The target was the Thoeris anti-defense 2-like domain-containing protein from Caudoviricetes.

Target sequence: MKSSYSFEAALEHMKEGGKVSREGWNGKGLTAFITDLHIADHHTQMFVLQSASGYNQWVPSASDLLARDWQLHKIE

Starting antibody Fv, numbered sequentially along each chain: VH: EVQLVQSGAEVKKPGASVKVSCKASGYTITDYYIYWVRQAPGQGLEWIGEIYPGDGKTNFNEKFKSRATLTVDTSTSTAYLELSSLRSEDTAVYYCARGRPFDYWGQGTLVTVSS VL: DIQMTQSPSSLSASVGDRVTITCKASQNIIVALAWFQQKPGKAPKGLIYSATLDYSGVPSRFSGSGSGTDFTLTISSLQPEDFATYYCQQSKSLPWTFGQGTKVEIK

The predicted pose of the binder on its target:
Amino acid sequence: MKSSYSFEAALEHMKEGGKVSREGWNGKGLTAFITDLHIADHHTQMFVLQSASGYNQWVPSASDLLARDWQLHKIE
Amino acid sequence: EVQLVQSGAEVKKPGASVKVSCKASGYTITDYYIYWVRQAPGQGLEWIGEIYPGDGKTNFNEKFKSRATLTVDTSTSTAYLELSSLRSEDTAVYYCARGRPFDYWGQGTLVTVSS
Amino acid sequence: DIQMTQSPSSLSASVGDRVTITCKASQNIIVALAWFQQKPGKAPKGLIYSATLDYSGVPSRFSGSGSGTDFTLTISSLQPEDFATYYCQQSKSLPWTFGQGTKVEIK
Repeated sequence: MKSSYSFEAALEHMKEGGKVSREGWNGKGLTAFITDLHIADHHTQMFVLQSASGYNQWVPSASDLLARDWQLHKIE
Repeated sequence: EVQLVQSGAEVKKPGASVKVSCKASGYTITDYYIYWVRQAPGQGLEWIGEIYPGDGKTNFNEKFKSRATLTVDTSTSTAYLELSSLRSEDTAVYYCARGRPFDYWGQGTLVTVSS
Repeated sequence: DIQMTQSPSSLSASVGDRVTITCKASQNIIVALAWFQQKPGKAPKGLIYSATLDYSGVPSRFSGSGSGTDFTLTISSLQPEDFATYYCQQSKSLPWTFGQGTKVEIK
């Protein structure tokens, strides 16, 4: 895996369809990405945090936004 | 398995319109943008515009915005680029591509505009 | 618009050579940079996205580096099938724009 990134780079990667994680999430299996949702005839985008227990809407914390330990994952 | 298959070559006169088709298979067309890019003979690549088939939203290069129309027929999984008021400098190979990222491309459609 | 300038415009190389192609953006594009390979008569093929990540099935000899405005595509050991034209493309801001291309030829 390449060097750690800022949230700015992680966000650009997610906009490309990629998934990201933080080194600080090590051992928790957490991955963030952007998804498209079609709800009641509306199309919207939202951030998602994937964990072992499933998928939840993700609202980045201030700590997440200021972090420099972001990892970019290949699109499979 | 993912494929984008484009319609055949076209020869047009200046002032006419052309409509190029791009049939997608092997994936859910409403989940990805369809991009249109062209390449004039011996030249580089030029982005024309994009459409998100899930909601029909389009974005265009301003150079083409007044002359280009992008549509999708989701029942046939086919995207279309229509370019009107053709000029000789519109002679190019026109590609559709799936993004983001640009990971699958159609085979290209040569459009020749000559008098 | 963000202009993408590639260097060199063309180069001649032998099988086995290390080849380096650069791409400069007129504005900070962070990591929103892709590299494509195109052979004559064929559609472009994706090599690298997000500046450093390879598309599926891309040989390991292809690598991308850089962030911000300066980016590099490296082919560590050129193979016969790598003689082609290479393009960079930014996806930070509309309109999406391509570099002018770098033609890699047999020496």

All structures and binding outcomes here were computed, and none was measured experimentally.

The first candidate combined L:T52->Y and L:K92->Y (L: and H: mark the antibody's light and heavy chains; unprefixed residues are the target's). Compared with the reference, meaning the best design so far, it showed a predicted loss of affinity. L:T52 had grazed Y5, and L:K92 had rested against E12. Bulkier rings or the lost positive charge might have been responsible, but the candidate could not be placed reliably on the target.

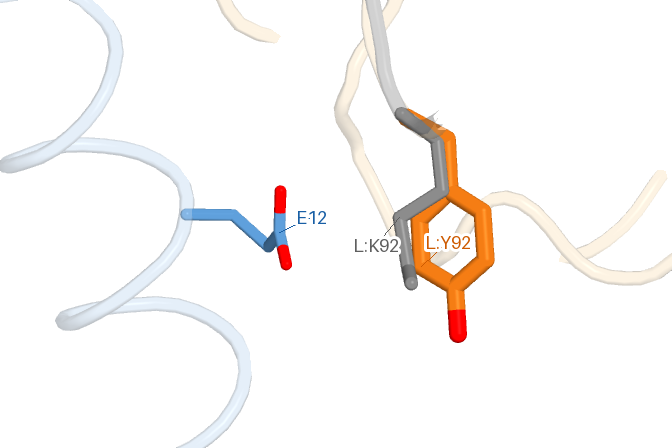
L:K92->Y near E12, overlaid on the earlier pose, with the old side chain gray, the new one orange and target residues blue. Dashes in these pictures mark polar contacts in a single prediction; the description keeps to bonds found in a majority of the models.

L:T52->S alone was predicted to be about neutral for binding. Serine grazed Y5 just as threonine had, suggesting that the threonine methyl group contributed little. The reference stayed unchanged.

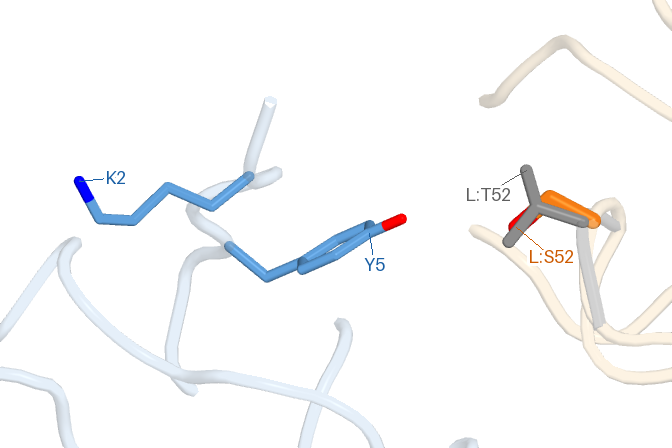
L:T52->S with K2 and Y5.

The L:D54->N candidate, modelled with the target, was seemingly a weaker binder. This CDR-L2 aspartate had formed a salt bridge with K74, and without it no dependable binding mode emerged. Asparagine has nearly the same shape but is neutral, so the charge was probably what mattered.

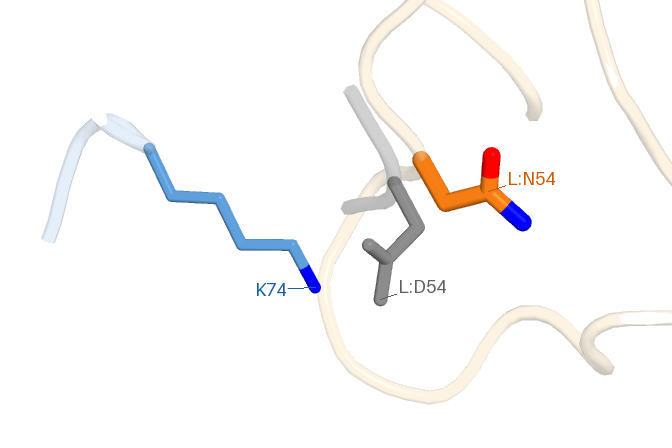
L:D54->N with K74.

Next came H:D55->S, L:Y49->F and L:S50->T. All told, this candidate was predicted to bind more weakly. H:D55 had hydrogen-bonded to H43, and L:S50 to H13. The framework residue L:Y49 had lain against H13 and I75 and hydrogen-bonded to the I75 backbone. Phenylalanine lacks the hydroxyl for such a bond, but with the placement uncertain, no single mutation could be blamed.

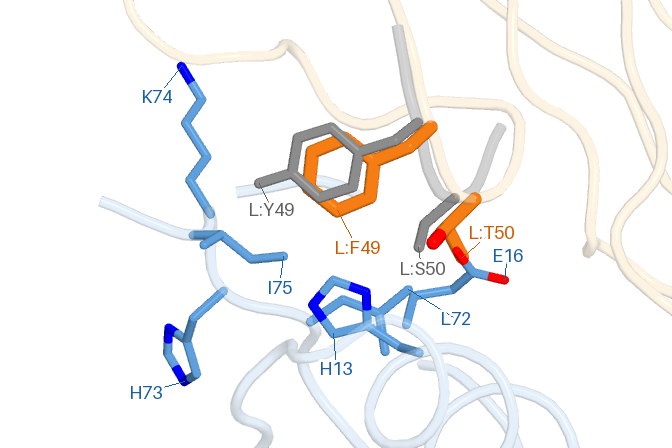
L:Y49->F and L:S50->T overlaid on the earlier pose, with H13, E16, K74 and I75 among the residues shown.

With L:V31->I, the computed bond with the target was stronger than in the reference. Both side chains at this CDR-L1 position sat against A9, in a target helix. The extra carbon of isoleucine probably filled the space beside that small alanine more completely. This candidate became the reference.

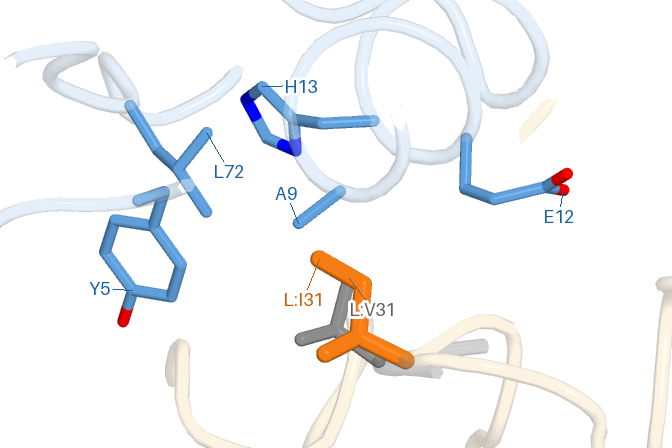
L:V31->I with Y5, A9, E12, H13 and L72.

Swapping in H:R100->K, H:P101->I and L:L94->D gave a stronger predicted binder. In CDR-H3, lysine kept the contact with E16 and isoleucine the one with I75, while position L:94 had no consistent partner before or after. Elsewhere, L:S50 gained a hydrogen bond to E16, L:T52 gained one to Y5, and H:D55 settled against H38. This suggested a better overall fit, though the individual contributions were unresolved. All three mutations were carried forward.

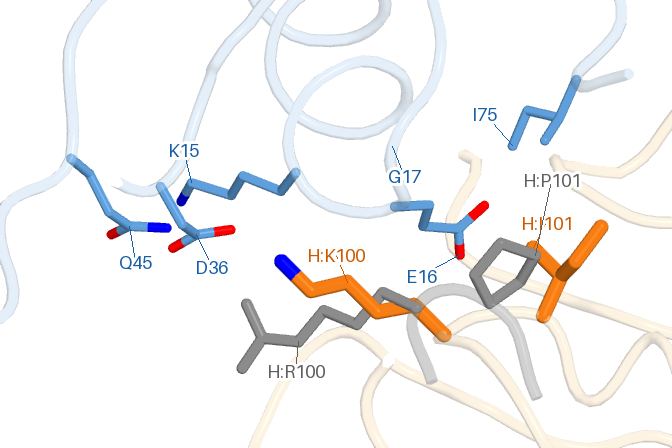
H:R100->K and H:P101->I with K15, E16, D36 and I75 among the residues shown.

Relative to this new reference, the binder carrying H:Y33->L, L:Y49->F and L:S91->N showed a large predicted loss of affinity. H:Y33 had only brushed D36 and H43, but L:Y49 had hydrogen-bonded to the I75 backbone and L:S91 to E16. Removing one hydroxyl and replacing the other with a larger amide may have disrupted those bonds, although the model offered no trustworthy arrangement to inspect.

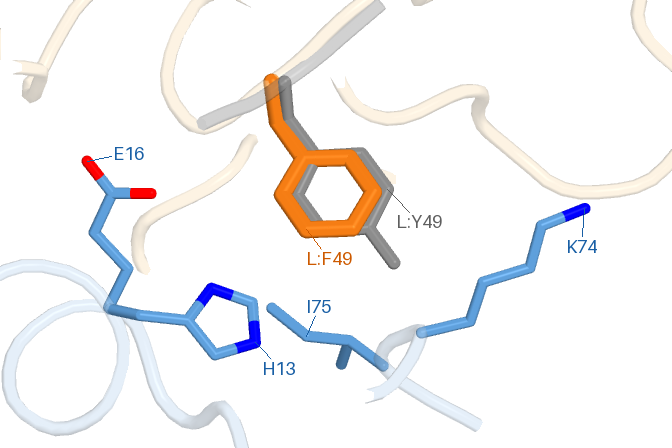
L:Y49->F with H13, E16, K74 and I75.

H:Y33->D with L:I31->A was predicted to be highly unfavorable for binding. Alanine would leave space where isoleucine had met A9, and aspartate would put negative charge near the acidic D36. Either could have hurt, and the position of the antibody on the target became uncertain.

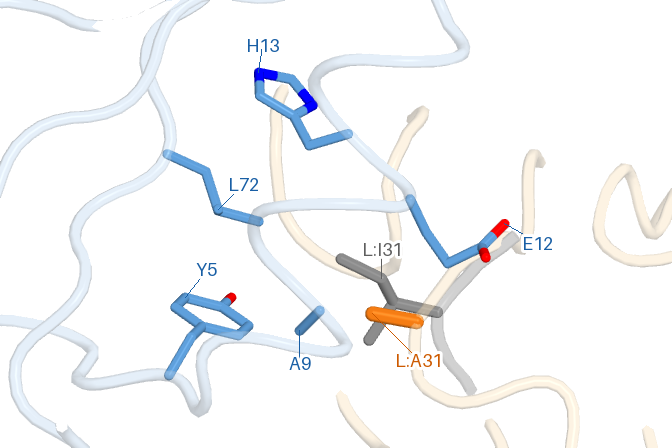
L:I31->A with Y5, A9, E12, H13 and L72.

Modelled in complex, the candidate with H:Y52->F, L:A32->P and L:S91->P appeared to be a weaker binder. H:F52 leaned on H38, where the tyrosine had skimmed H43, and L:P32 pressed more closely on E12 and E16 than alanine had. However, L:P91 could not supply the serine's hydrogen bond to E16. The added packing apparently did not make up for that loss or for any strain from the prolines.

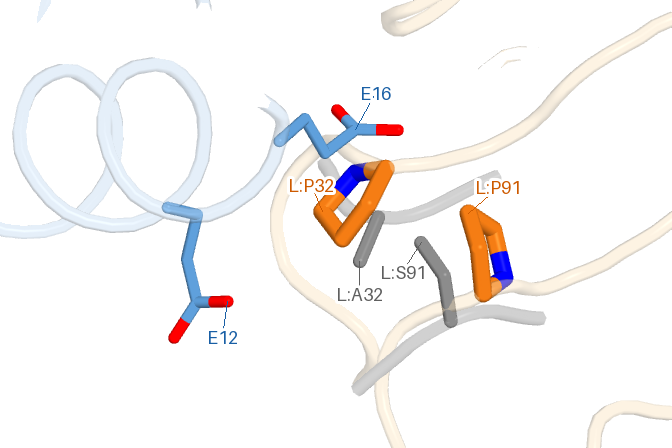
L:A32->P and L:S91->P with E12 and E16.

Taken together, H:K100->P, H:I101->V and L:Y49->D were predicted to weaken binding greatly. They removed the positive side chain beside E16 and shortened the hydrophobic one against I75. They also replaced the aromatic ring on I75 with a carboxylate, a poor partner for a nonpolar surface. No well-defined complex was obtained to separate these effects.

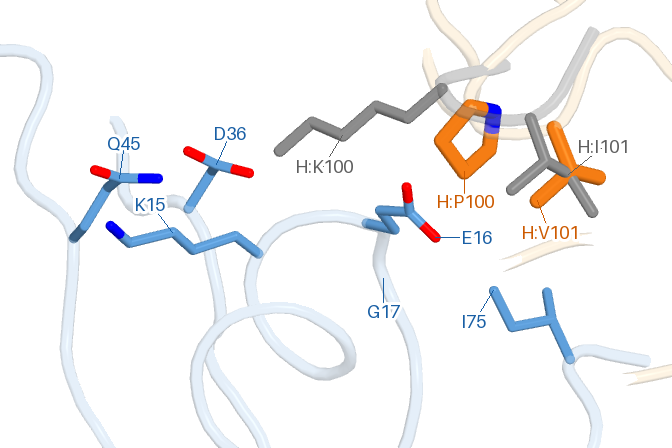
H:K100->P and H:I101->V overlaid on the earlier pose, with K15, E16, D36 and I75 among the residues shown.

With L:Y49->L, L:S50->W and L:K92->R, the predicted bond was far weaker than in the reference. L:S50 had hydrogen-bonded to H13 and E16, in a space that tryptophan would probably crowd. Leucine could not reproduce the tyrosine's bond to I75, although arginine retained the charge with which L:K92 had paired with E12. These explanations remained tentative because the candidate found no reliable placement.

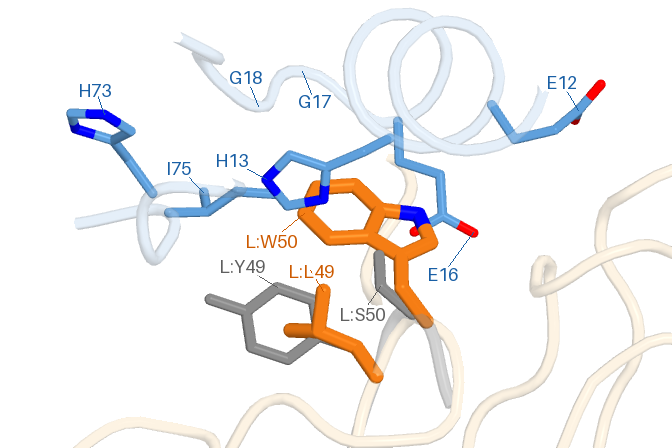
L:S50->W and L:Y49->L overlaid on the earlier pose, with H13, E16 and I75 among the residues shown.

Introducing L:I31->M, L:D54->S and L:S91->M produced a much weaker predicted binder. The branched side chain on A9 became a flexible one, and the groups that had formed the salt bridge to K74 and a hydrogen bond to E16 were removed. The model could not settle on a complex, as had happened when L:D54 alone was neutralized.

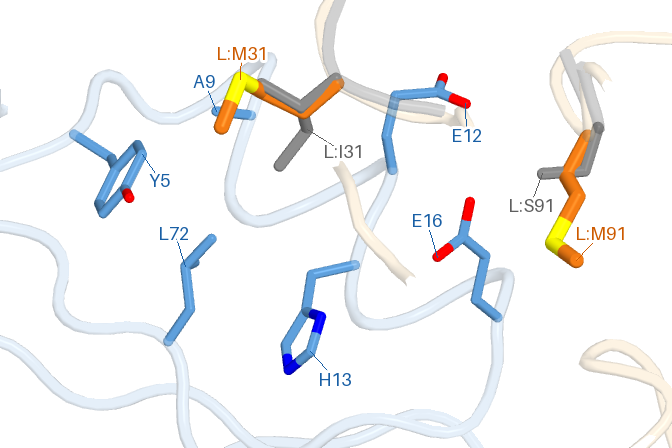
L:I31->M and L:S91->M with A9, E12, H13 and E16 among the residues shown.

Against the reference, the binder carrying H:Y33->L, H:Y52->L and L:T52->I showed a drop in computed affinity. Both tyrosines had lightly touched H43, and H:Y33 also D36, whereas neither leucine held a contact. H:D55 lost its hold on H38 as well. L:I52 traded a hydrogen bond to Y5 for packing, and L:L53 came against K74, but this apparently did not offset the heavy chain's losses.

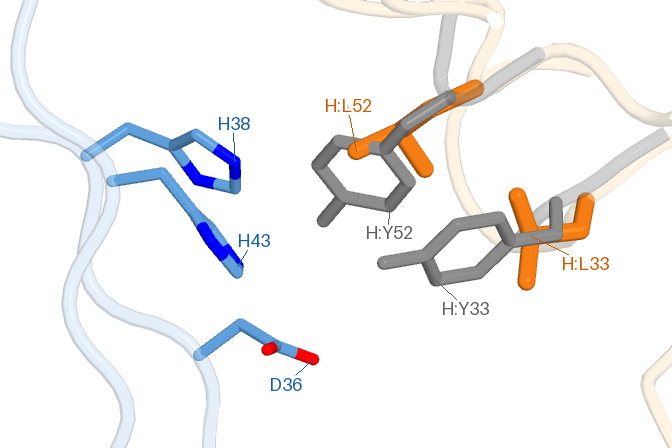
H:Y52->L and H:Y33->L with D36, H38 and H43.

H:K100->R with L:A32->G was predicted to be strongly unfavorable. The local contacts looked much the same: arginine lay against E16, and glycine, like alanine, skimmed E12 and E16. Nearby, however, the L:S50 hydrogen bond to E16 and the L:K92 salt bridge with E12 disappeared. The former had appeared when H:K100 was introduced, hinting that lysine suited this site better, though a loop loosened by glycine could also explain the result.

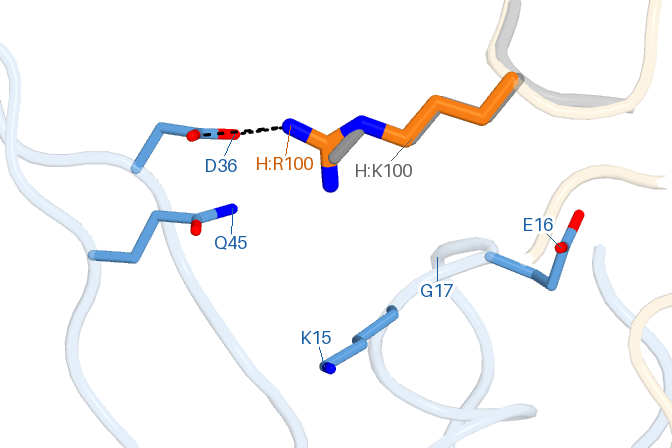
H:K100->R with K15, E16, G17, D36 and Q45.

In the modelled complex, the candidate with H:D55->Q, H:F102->L and L:T52->A was seemingly a stronger binder. Glutamine rested on H38 as aspartate had, position H:102 made no lasting contact in either form, and alanine gave up the hydrogen bond to Y5. The contacts therefore did not explain the gain, although shedding negative charge near D36 and D41 might have helped. All three mutations entered the reference.

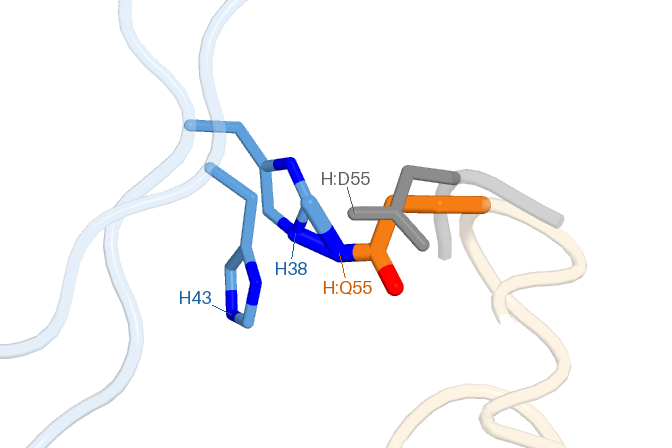
H:D55->Q with H38 and H43.

Overall, the candidate combining H:K100->Y, L:I30->Y and L:I31->M was expected to bind far more weakly. H:K100 had lain along E16 and hydrogen-bonded to the K15 backbone, L:I30 had covered E8, A9 and E12, and L:I31 had met A9. Large rings and a longer methionine may have fitted poorly against this helix, but the predicted arrangement was too uncertain to tell.

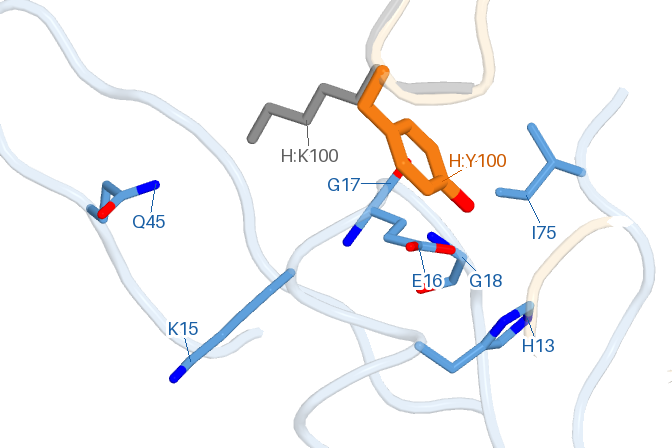
H:K100->Y overlaid on the earlier pose, with K15, E16, Q45 and I75 among the residues shown.

With H:K57->S and L:I29->V, the predicted bond was stronger than in the reference. The CDR-H2 lysine had only brushed H43, whereas serine formed both backbone and side-chain hydrogen bonds with it. H:Y33 also gained a hydrogen bond to D36, and both H:Y33 and H:Y52 closed against that residue. The small serine plausibly let the heavy chain approach the target's strands, although an indirect effect of L:V29, which had no steady partner, could not be excluded. Both mutations were kept.

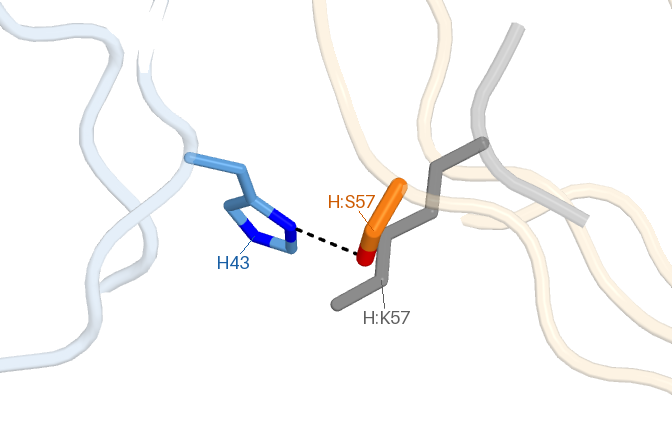
H:K57->S with H43.

Substituting H:G56->K and L:Y49->L left a weaker predicted binder. Leucine still lay against I75 but lost the hydrogen bond to its backbone. Lysine gave up the glycine's light contact with H38 and H43, and H:Y33 and H:Y52 came away from D36. Either the missing hydroxyl or a disturbed CDR-H2 could have accounted for the decline.

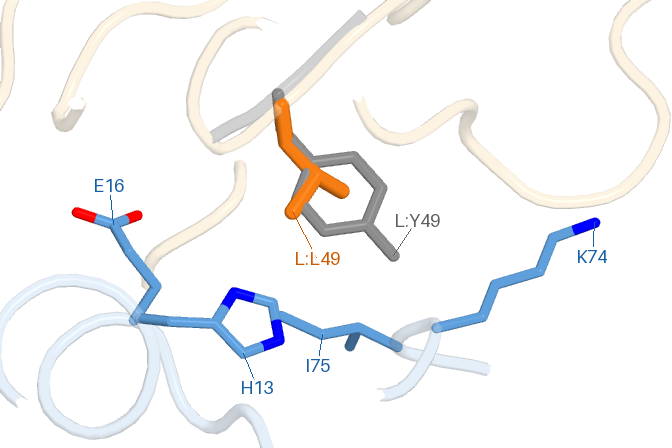
L:Y49->L with H13, E16, K74 and I75.

The best design was therefore the candidate that added H:K57->S and L:I29->V to the earlier L:V31->I, H:R100->K, H:P101->I, L:L94->D, H:D55->Q, H:F102->L and L:T52->A. It was predicted to bind far better than the starting antibody, with moderate confidence in the modelled interface.

Final sequence: VH: EVQLVQSGAEVKKPGASVKVSCKASGYTITDYYIYWVRQAPGQGLEWIGEIYPGQGSTNFNEKFKSRATLTVDTSTSTAYLELSSLRSEDTAVYYCARGKILDYWGQGTLVTVSS VL: DIQMTQSPSSLSASVGDRVTITCKASQNVIIALAWFQQKPGKAPKGLIYSAALDYSGVPSRFSGSGSGTDFTLTISSLQPEDFATYYCQQSKSDPWTFGQGTKVEIK

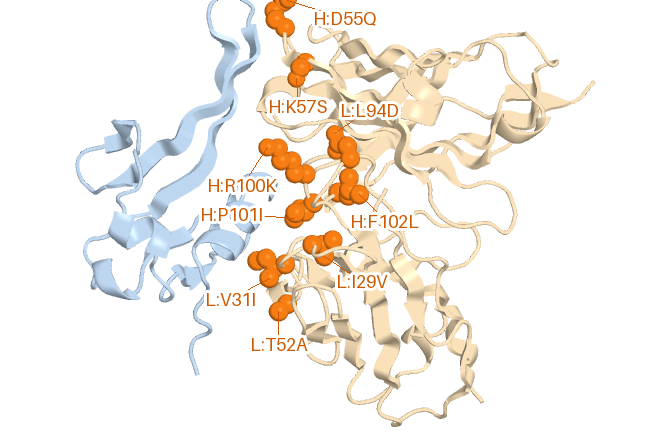
The final complex, with the target pale blue, the binder pale orange and side chains that differ from the start as orange spheres.

The predictions favored a binder that met the target's helix with branched hydrophobic residues, L:I30 and L:I31, around A9, and with small hydroxyl groups, L:S50 at H13 and E16 and L:S91 at E16. Lysines suited this acidic surface, with L:K92 beside E12 and H:K100 lying along E16 while reaching D36 and the K15 backbone. Near the C-terminus, the models favored negative charge at L:D54 for K74 and nonpolar packing on I75 from H:I101 and L:Y49, the tyrosine also bonding to the backbone. On the strands, they favored tyrosines H:Y33 and H:Y52 against D36 and the small, polar H:S57 at H43.

The clearest change to avoid was neutralizing L:D54. The predictions also disfavored replacing L:Y49 or L:S91, enlarging L:S50, and putting alanine or methionine at L:31 or proline or tyrosine at H:100, although these were tested only alongside other mutations.